Interviewer: The target is a DNA-packaging protein from Hyphomicrobiales: MTALTDFKGQLNITDDEADDAVLTRMITDALDHTGSAIGADAQLSYDELPGGLRRAVLMLAAHFFENREAVLVGVGTNELPFGYADLIAPHRKWVF

The starting nanobody, numbered sequentially, is: EVQLVESGGGLVQAGGSLRLSCVASGIIIIDSQMAWYRQPPGNERDWVATIRGDSIAYADSVKGRFTVSRDNAKNTLYLQMNSLEPEDTATYYCWDFKGPIWGQGTLVTVSS

Folding the sequences together gives this model.
């Protein structure tokens, strides 16, 4: 899986150091969030994304990973990573 | 089945011009948000321009040199590329935001 491999590489972890199901969920959540943010009508496929969107998805998934304990404590306002909005901007569906 | 087919690429000298075409089937281009991307050799795909309705946006690196247009009767999207530079060398793709889907790409090589 290119997305999971890329994500583990970004987090600097090996295949045995994290629960693949948990990491896959973070990637899926990041894909879902990014799809909503750009206004996509269909679920995004990581393998078909342009480079800016791939980076945005991985950046957001890493944000979820780094903040996973804060999320477990309760519902809070999630701040988007710095630079995320700039990465997705060219790809957003325009609203008229 | 949605399909996008790019064409019009080739070898051109720096300062030259090319017009790329993207013929769509399975979607109606006038009702769609469409984009051009390019992938320089050994690099990832980068955004070039987006069109929806009468609105067009361009990447800073191509503003003033590239123009997007479409022919609704032919269901075809165009990219007019002027004042080409070696840095414009890439495989050019059109992209349908709704899918999102890619075409197969057309190679543009700009020689110095």
């Amino acid at each position: 899986m290119t997305a999971l491999t890329d994500f583990k590489g970004q987090l600097n972890i090996t295949d045995d150091e994290a629960d693949d199901a948990v990491l896959t969920r973070m990637i899926t959540d990041a894909l879902d969030h990014t799809g909503s943010a750009i206004g996509a009508d269909a679920q995004l496929s990581y393998d078909e994304l342009p480079g800016g969107l791939r980076r945005a998805v991985l950046m957001l998934a890493a944000h979820f990973f780094e903040n996973r304990e804060a999320v477990l404590v309760g519902v809070g306002t999630n701040e988007l990573p710095f630079g995320y909005a700039d990465l997705i901007a060219p790809h957003r569906k325009w609203v008229f | 089945e949605v399909q996008l087919v790019e064409s019009g690429g080739g070898l051109v000298q720096a300062g030259g011009s090319l017009r790329l075409s993207c013929v769509a089937s399975g979607i109606i281009i006038i009702d769609s948000q469409m984009a051009w991307y390019r992938q320089p050799p050994g690099n990832e795909r980068d955004w070039v321009a987006t069109i929806r309705g009468d609105s067009i946006a361009y990447a800073d690196s191509v503003k003033g040199r590239f123009t997007v247009s479409r022919d609704n009767a032919k269901n075809t999207l165009y990219l007019q590329m002027n004042s080409l530079e070696p840095e414009d060398t890439a495989t050019y793709y059109c992209w349908d935001f709704k899918g999102p889907i890619w075409g197969q790409g057309t190679l543009v090589t700009v020689s110095s």

Designer: All structures and binding effects here are computed, not measured.

Interviewer: The first mutant gives the binder aspartate in place of Ser55 and leucine in place of Ala57. In CDR2, both original residues rest against target Trp94, and Ser55 also meets Phe96.

Designer: Predicted affinity decreases, and no reliable binding arrangement emerges. Charge or bulk may suit this aromatic patch poorly. The starting design remains our template.

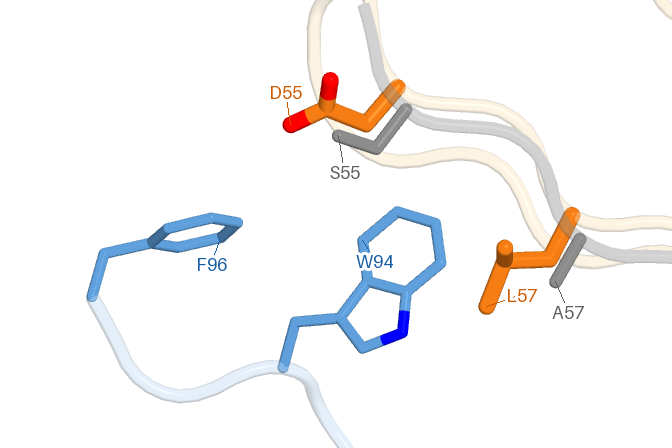
Aspartate in place of Ser55 and leucine in place of Ala57 near target Trp94 and Phe96, with old side chains gray, new ones orange and target residues blue. Dashes in these pictures mark polar contacts in a single prediction; the text follows the consensus of the predictions, so the two can differ.

Interviewer: What about threonine in place of Ile56 and serine in place of CDR3's Lys98? The originals graze target Trp94 and Asp41, respectively.

Designer: That is predicted to be advantageous and becomes the template. Both contacts stay faint, with Ser98 also brushing target Ala42, so they hardly explain the gain.

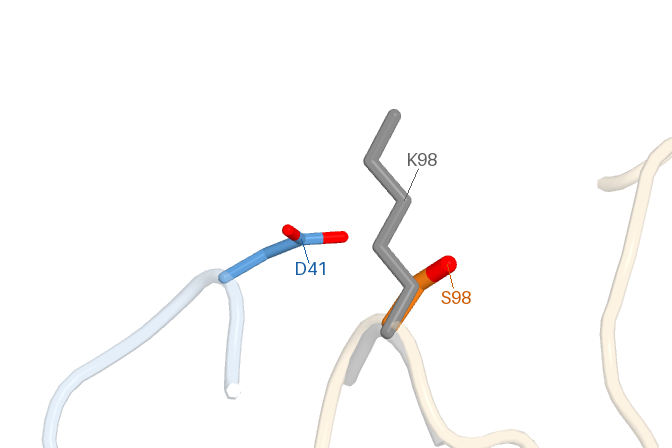
Serine in place of Lys98, near target Asp41.

Interviewer: Now take leucine in place of both Ser32 and Phe97, arginine in place of Ser55, and glutamine in place of Pro100. Ser32 has no lasting contact. On the target, Ser55 meets Trp94, Phe97 lies against His91, Arg92 and Lys93, and Pro100 skims Glu48.

Designer: Predicted affinity increases, and all four carry forward. Gln100 hydrogen-bonds to the target backbone at Ala42 and Gln43 and leans on Leu44, while Arg55 spans Trp94 and Phe96. These gains may outweigh Leu97 keeping only Lys93, and binder Glu44 losing its salt bridge to target Arg55. Leu32 makes no steady contact.

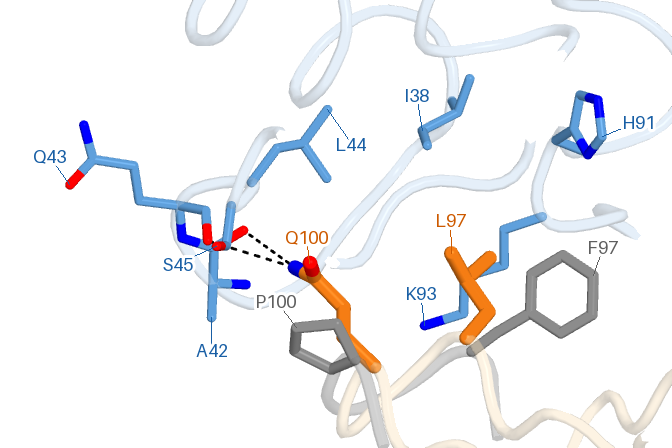
Leucine in place of Phe97 and glutamine in place of Pro100, near target Ala42, Gln43, Leu44 and Lys93.

Interviewer: Suppose we put glutamate in place of Gln33, serine in place of Arg52, asparagine in place of Arg55 and glutamine in place of Ala57. All four originals touch target Trp94. Gln33, in CDR1, hydrogen-bonds to the backbone there and at Arg92, and Arg52 also bonds to Trp94's backbone.

Designer: The mutant is far inferior by the score and has no dependable pose. Losing hydrogen-bond donors to that backbone is a plausible cause.

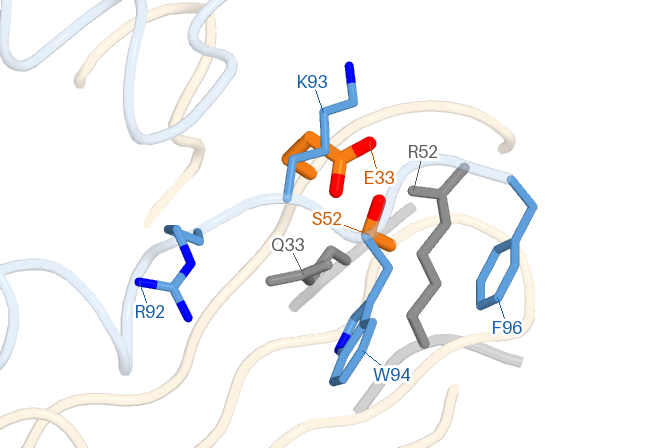
Glutamate in place of Gln33 and serine in place of Arg52, near target Arg92, Lys93, Trp94 and Phe96.

Interviewer: And serine in place of Thr50, with glutamate in place of Ser98? Thr50 sits against target Trp94, and Ser98 now hydrogen-bonds to target Asp41.

Designer: They are predicted to be tolerated, without gain, so the template stays. Ser50 keeps its contact. Glu98 forms a salt bridge with target Lys93 but approaches the negative Asp41, and Gln100 loses its bond to target Ala42. These effects may cancel.

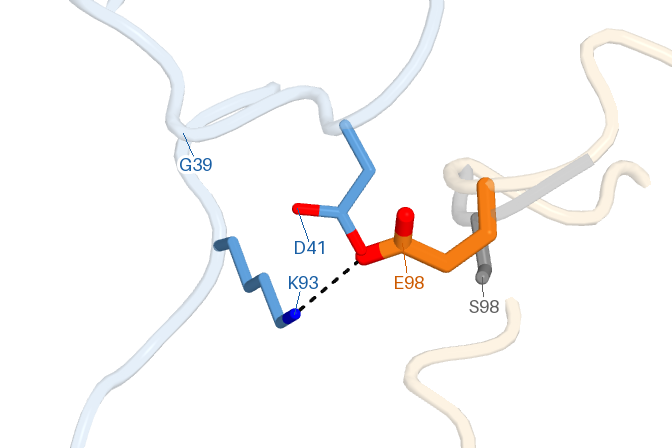
Glutamate in place of Ser98, near target Asp41 and Lys93.

Interviewer: Consider arginine in place of Ile51, lysine in place of Arg55, valine in place of Thr56 and tyrosine in place of Ser98. On the target, Ile51 and Thr56 graze Trp94, Arg55 covers Trp94 and Phe96, and Ser98 bonds to Asp41.

Designer: These are predicted to weaken binding greatly, leaving the pose uncertain. Position 51 usually faces a nanobody's core, where arginine could disturb CDR2, though no mutation is isolated here.

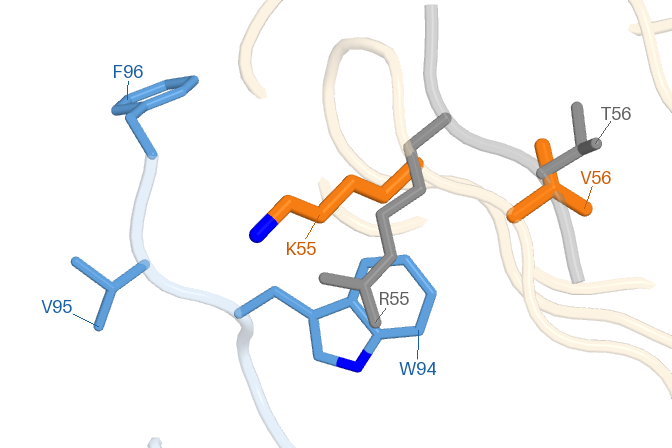
Lysine in place of Arg55 and valine in place of Thr56, near target Trp94, Val95 and Phe96.

Interviewer: How about leucine in place of both Ile51 and Arg52, glycine in place of Arg55, and lysine in place of Ser98? Both arginines lie against target Trp94 and Phe96, Ile51 skims Trp94, and Ser98 bonds to target Asp41.

Designer: Predicted affinity decreases sharply, with no trustworthy complex. Removing both arginines probably strips cover from the aromatic rings, and leucine cannot supply Arg52's hydrogen bond.

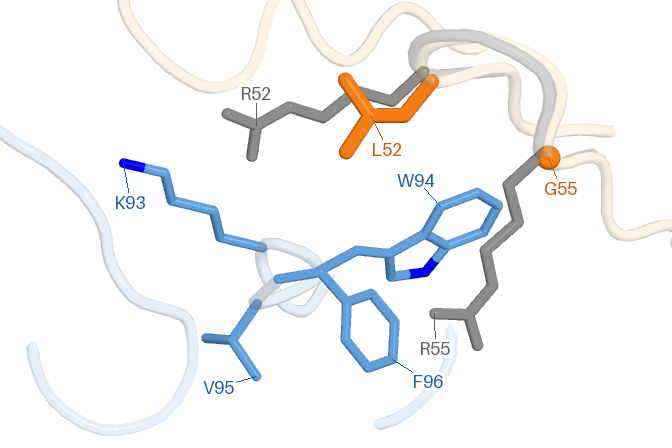
Leucine in place of Arg52 and glycine in place of Arg55, near target Trp94 and Phe96.

Interviewer: What of serine in place of Ile30 and valine in place of Ile51? Ile30 has no stable contact, and Ile51 only brushes target Trp94.

Designer: Predicted affinity is essentially unchanged, and we keep the template. The contacts stay as they were, and valine likely preserves isoleucine's branched, hydrophobic role.

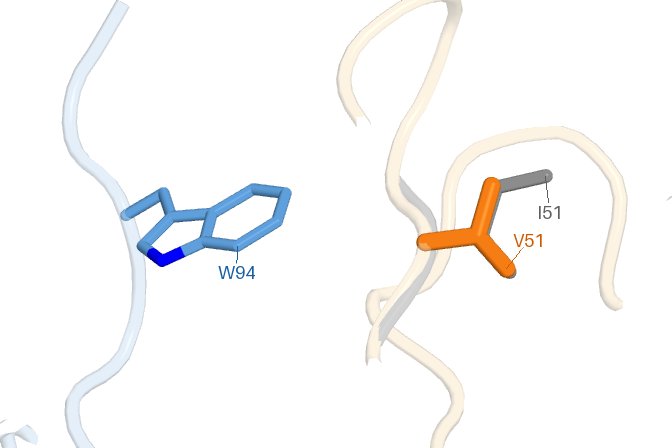
Valine in place of Ile51, near target Trp94.

Interviewer: Take serine in place of Gln33, alanine in place of Thr50, phenylalanine in place of Arg55 and glycine in place of Thr56. The originals all meet target Trp94, Thr56 only faintly, and Gln33 bonds to the target backbone.

Designer: The set is predicted to be very damaging, and its placement is unresolved. Smaller side chains may leave Trp94 poorly enclosed, and serine is probably too short for Gln33's bonds.

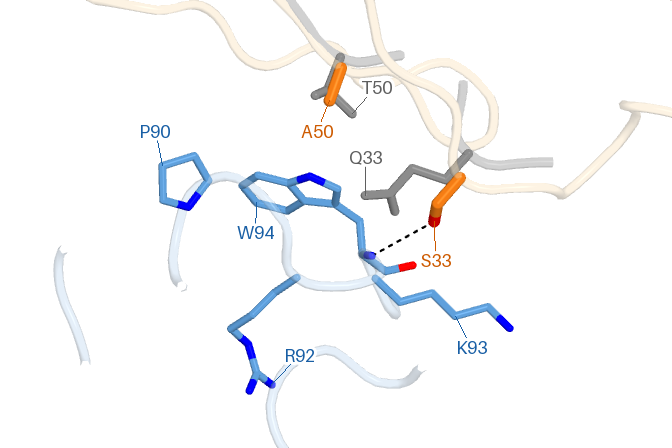
Serine in place of Gln33 and alanine in place of Thr50, near target Arg92, Lys93 and Trp94.

Interviewer: Glutamate in place of Ser98 returns, now with tyrosine in place of Gly99. Ser98 bonds to target Asp41, while Gly99 has no steady partner.

Designer: This mutant is superior by the score and becomes the template. Glu98 lies against Asp41 despite their like charges, and Gln100 loses its bond to target Ala42. However, binder Trp95 gains a hydrogen bond to target Glu48's backbone, binder Trp102 leans on Glu48, and Leu97 meets target Ile38. Tyr99 makes no lasting contact, so it may help by reshaping CDR3.

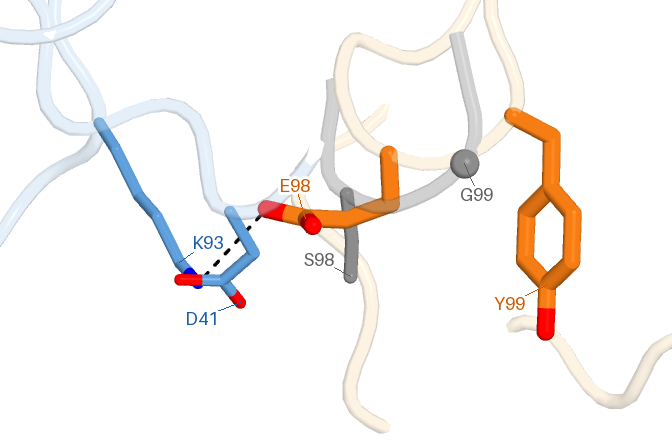
Glutamate in place of Ser98 and tyrosine in place of Gly99, near target Asp41 and Lys93.

Interviewer: What happens with serine in place of Ile30 and isoleucine in place of Leu97? Ile30 still lacks a partner, and Leu97 touches target Ile38 and Ala40.

Designer: The pair is predicted to strengthen binding, so both stay. Ile97 fits against target Ile38, Leu44 and Lys93, and Glu98 gains hydrogen bonds to the target backbone at Asp41 and Ala42. Since Ser30 makes no steady contact, isoleucine's shape is the likelier cause.

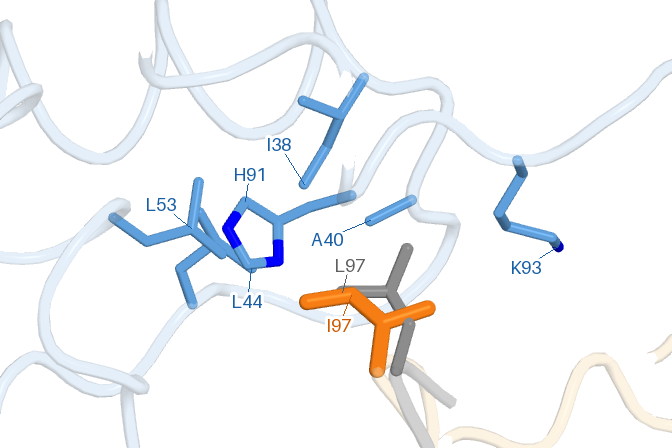
Isoleucine in place of Leu97, near target Ile38, Ala40, Leu44 and Lys93.

Interviewer: Next come aspartate in place of Arg55, histidine in place of Ile97, serine in place of Glu98 and glutamate in place of Gln100. Arg55 meets target Trp94, and Ile97 has those nonpolar contacts. Glu98 and Gln100 bond to the target's backbone between Asp41 and Ser45, and Glu98 pairs with target Lys93.

Designer: Predicted affinity decreases steeply, and no convincing pose remains. Histidine may fit the hydrophobic patch badly, and glutamate cannot donate hydrogen bonds as glutamine does.

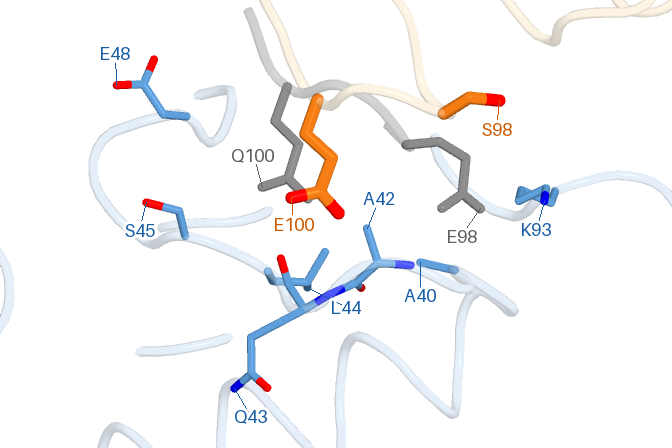
Glutamate in place of Gln100 and serine in place of Glu98, overlaid on the template's pose near target Ala42, Gln43, Ser45 and Lys93.

Interviewer: And serine in place of both Gly53 and Arg55? Gly53 has no regular contact, while Arg55 rests on target Trp94.

Designer: That is inferior by the score. Ser55 still meets Trp94 and Ser53 gains no partner, so the contacts leave the loss unexplained. The turn may need glycine's flexibility, or serine may cover less of the ring.

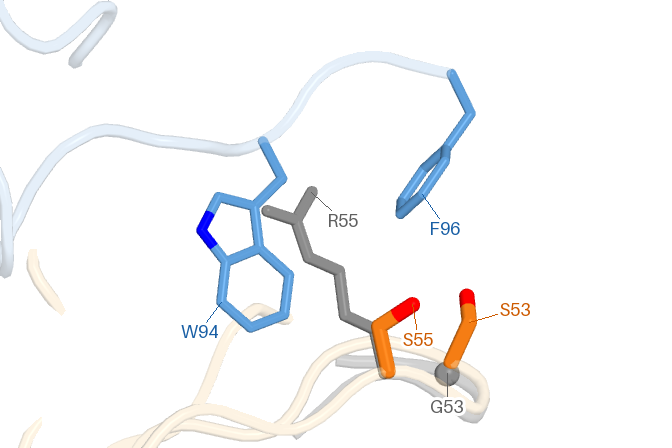
Serine in place of both Arg55 and Gly53, near target Trp94 and Phe96.

Interviewer: Consider tryptophan in place of both Thr50 and Gln100, lysine in place of Trp95, and glutamine in place of Glu98. Thr50 touches target Trp94, and binder Trp95 bonds to target Glu48 and lies against Leu49 and Pro50. Glu98 and Gln100 hold the target loop's backbone.

Designer: The prediction is for greatly weakened binding, without a credible pose. The new tryptophans may crowd the interface, while lysine removes a broad packing surface.

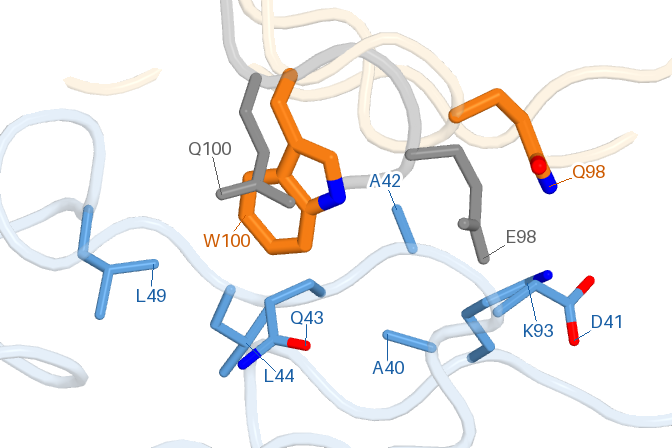
Tryptophan in place of Gln100 and glutamine in place of Glu98, overlaid on the template's pose near target Asp41, Gln43, Leu44 and Lys93.

Interviewer: What about tryptophan in place of Gln33 and glutamate in place of Arg55? Both originals touch target Trp94, and Gln33 bonds to the backbone there and at Arg92.

Designer: They are predicted to be severely damaging, with the binding mode unclear. Tryptophan probably cannot reproduce glutamine's bonds, and glutamate may sit poorly beside an aromatic ring.

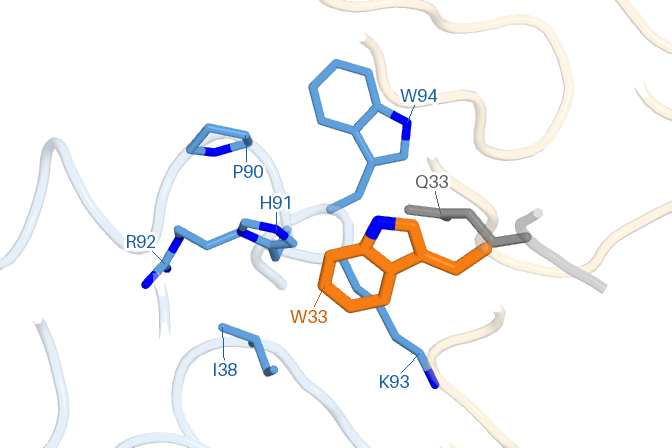
Tryptophan in place of Gln33, near target Arg92, Lys93 and Trp94.

Interviewer: And glycine in place of Arg55, with threonine in place of Ala57? Both originals lie against target Trp94.

Designer: Predicted affinity decreases. Thr57 keeps the contact but Gly55 scarcely reaches the ring, suggesting that lost packing contributes.

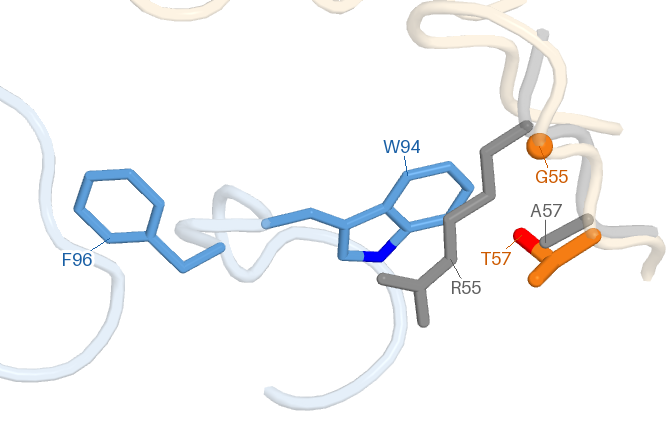
Glycine in place of Arg55 and threonine in place of Ala57, near target Trp94 and Phe96.

Interviewer: Which design comes out best?

Designer: The template carrying Ser30, Leu32, Arg55, Thr56, Ile97, Glu98, Tyr99 and Gln100. Its modelled interface is confident, and its predicted binding is far better than the starting design's: EVQLVESGGGLVQAGGSLRLSCVASGIIISDLQMAWYRQPPGNERDWVATIRGDRTAYADSVKGRFTVSRDNAKNTLYLQMNSLEPEDTATYYCWDIEYQIWGQGTLVTVSS

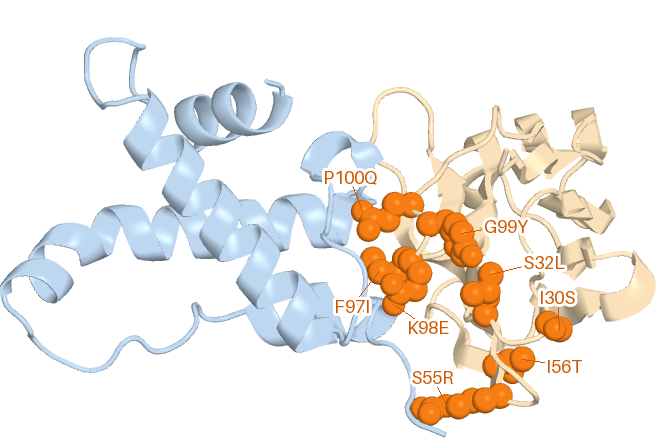
The final complex, with the target pale blue, the binder pale orange and side chains that differ from the start as orange spheres.

Interviewer: What does this target want from a binder?

Designer: The predictions favor enclosing target Trp94, with Gln33 and Arg52 donating backbone hydrogen bonds, arginine at 55, and small residues at 50 and 57. In CDR3, they favor Trp95 against target Leu49 and Pro50, branched hydrophobic Ile97 against Ile38 and Leu44, and Glu98, alongside Tyr99, pairing with target Lys93. Glu98 and Gln100 also bond to the target loop's backbone. Framework residues Tyr37, Glu44, Arg45, Trp47 and Trp102, never varied, hold the target around Pro50 and Pro90.

The predictions argue against replacing Gln33 or Arg52, putting an acid at 55, or adding bulk at 50 or 57. Those mutations always come with others, so their individual costs remain uncertain.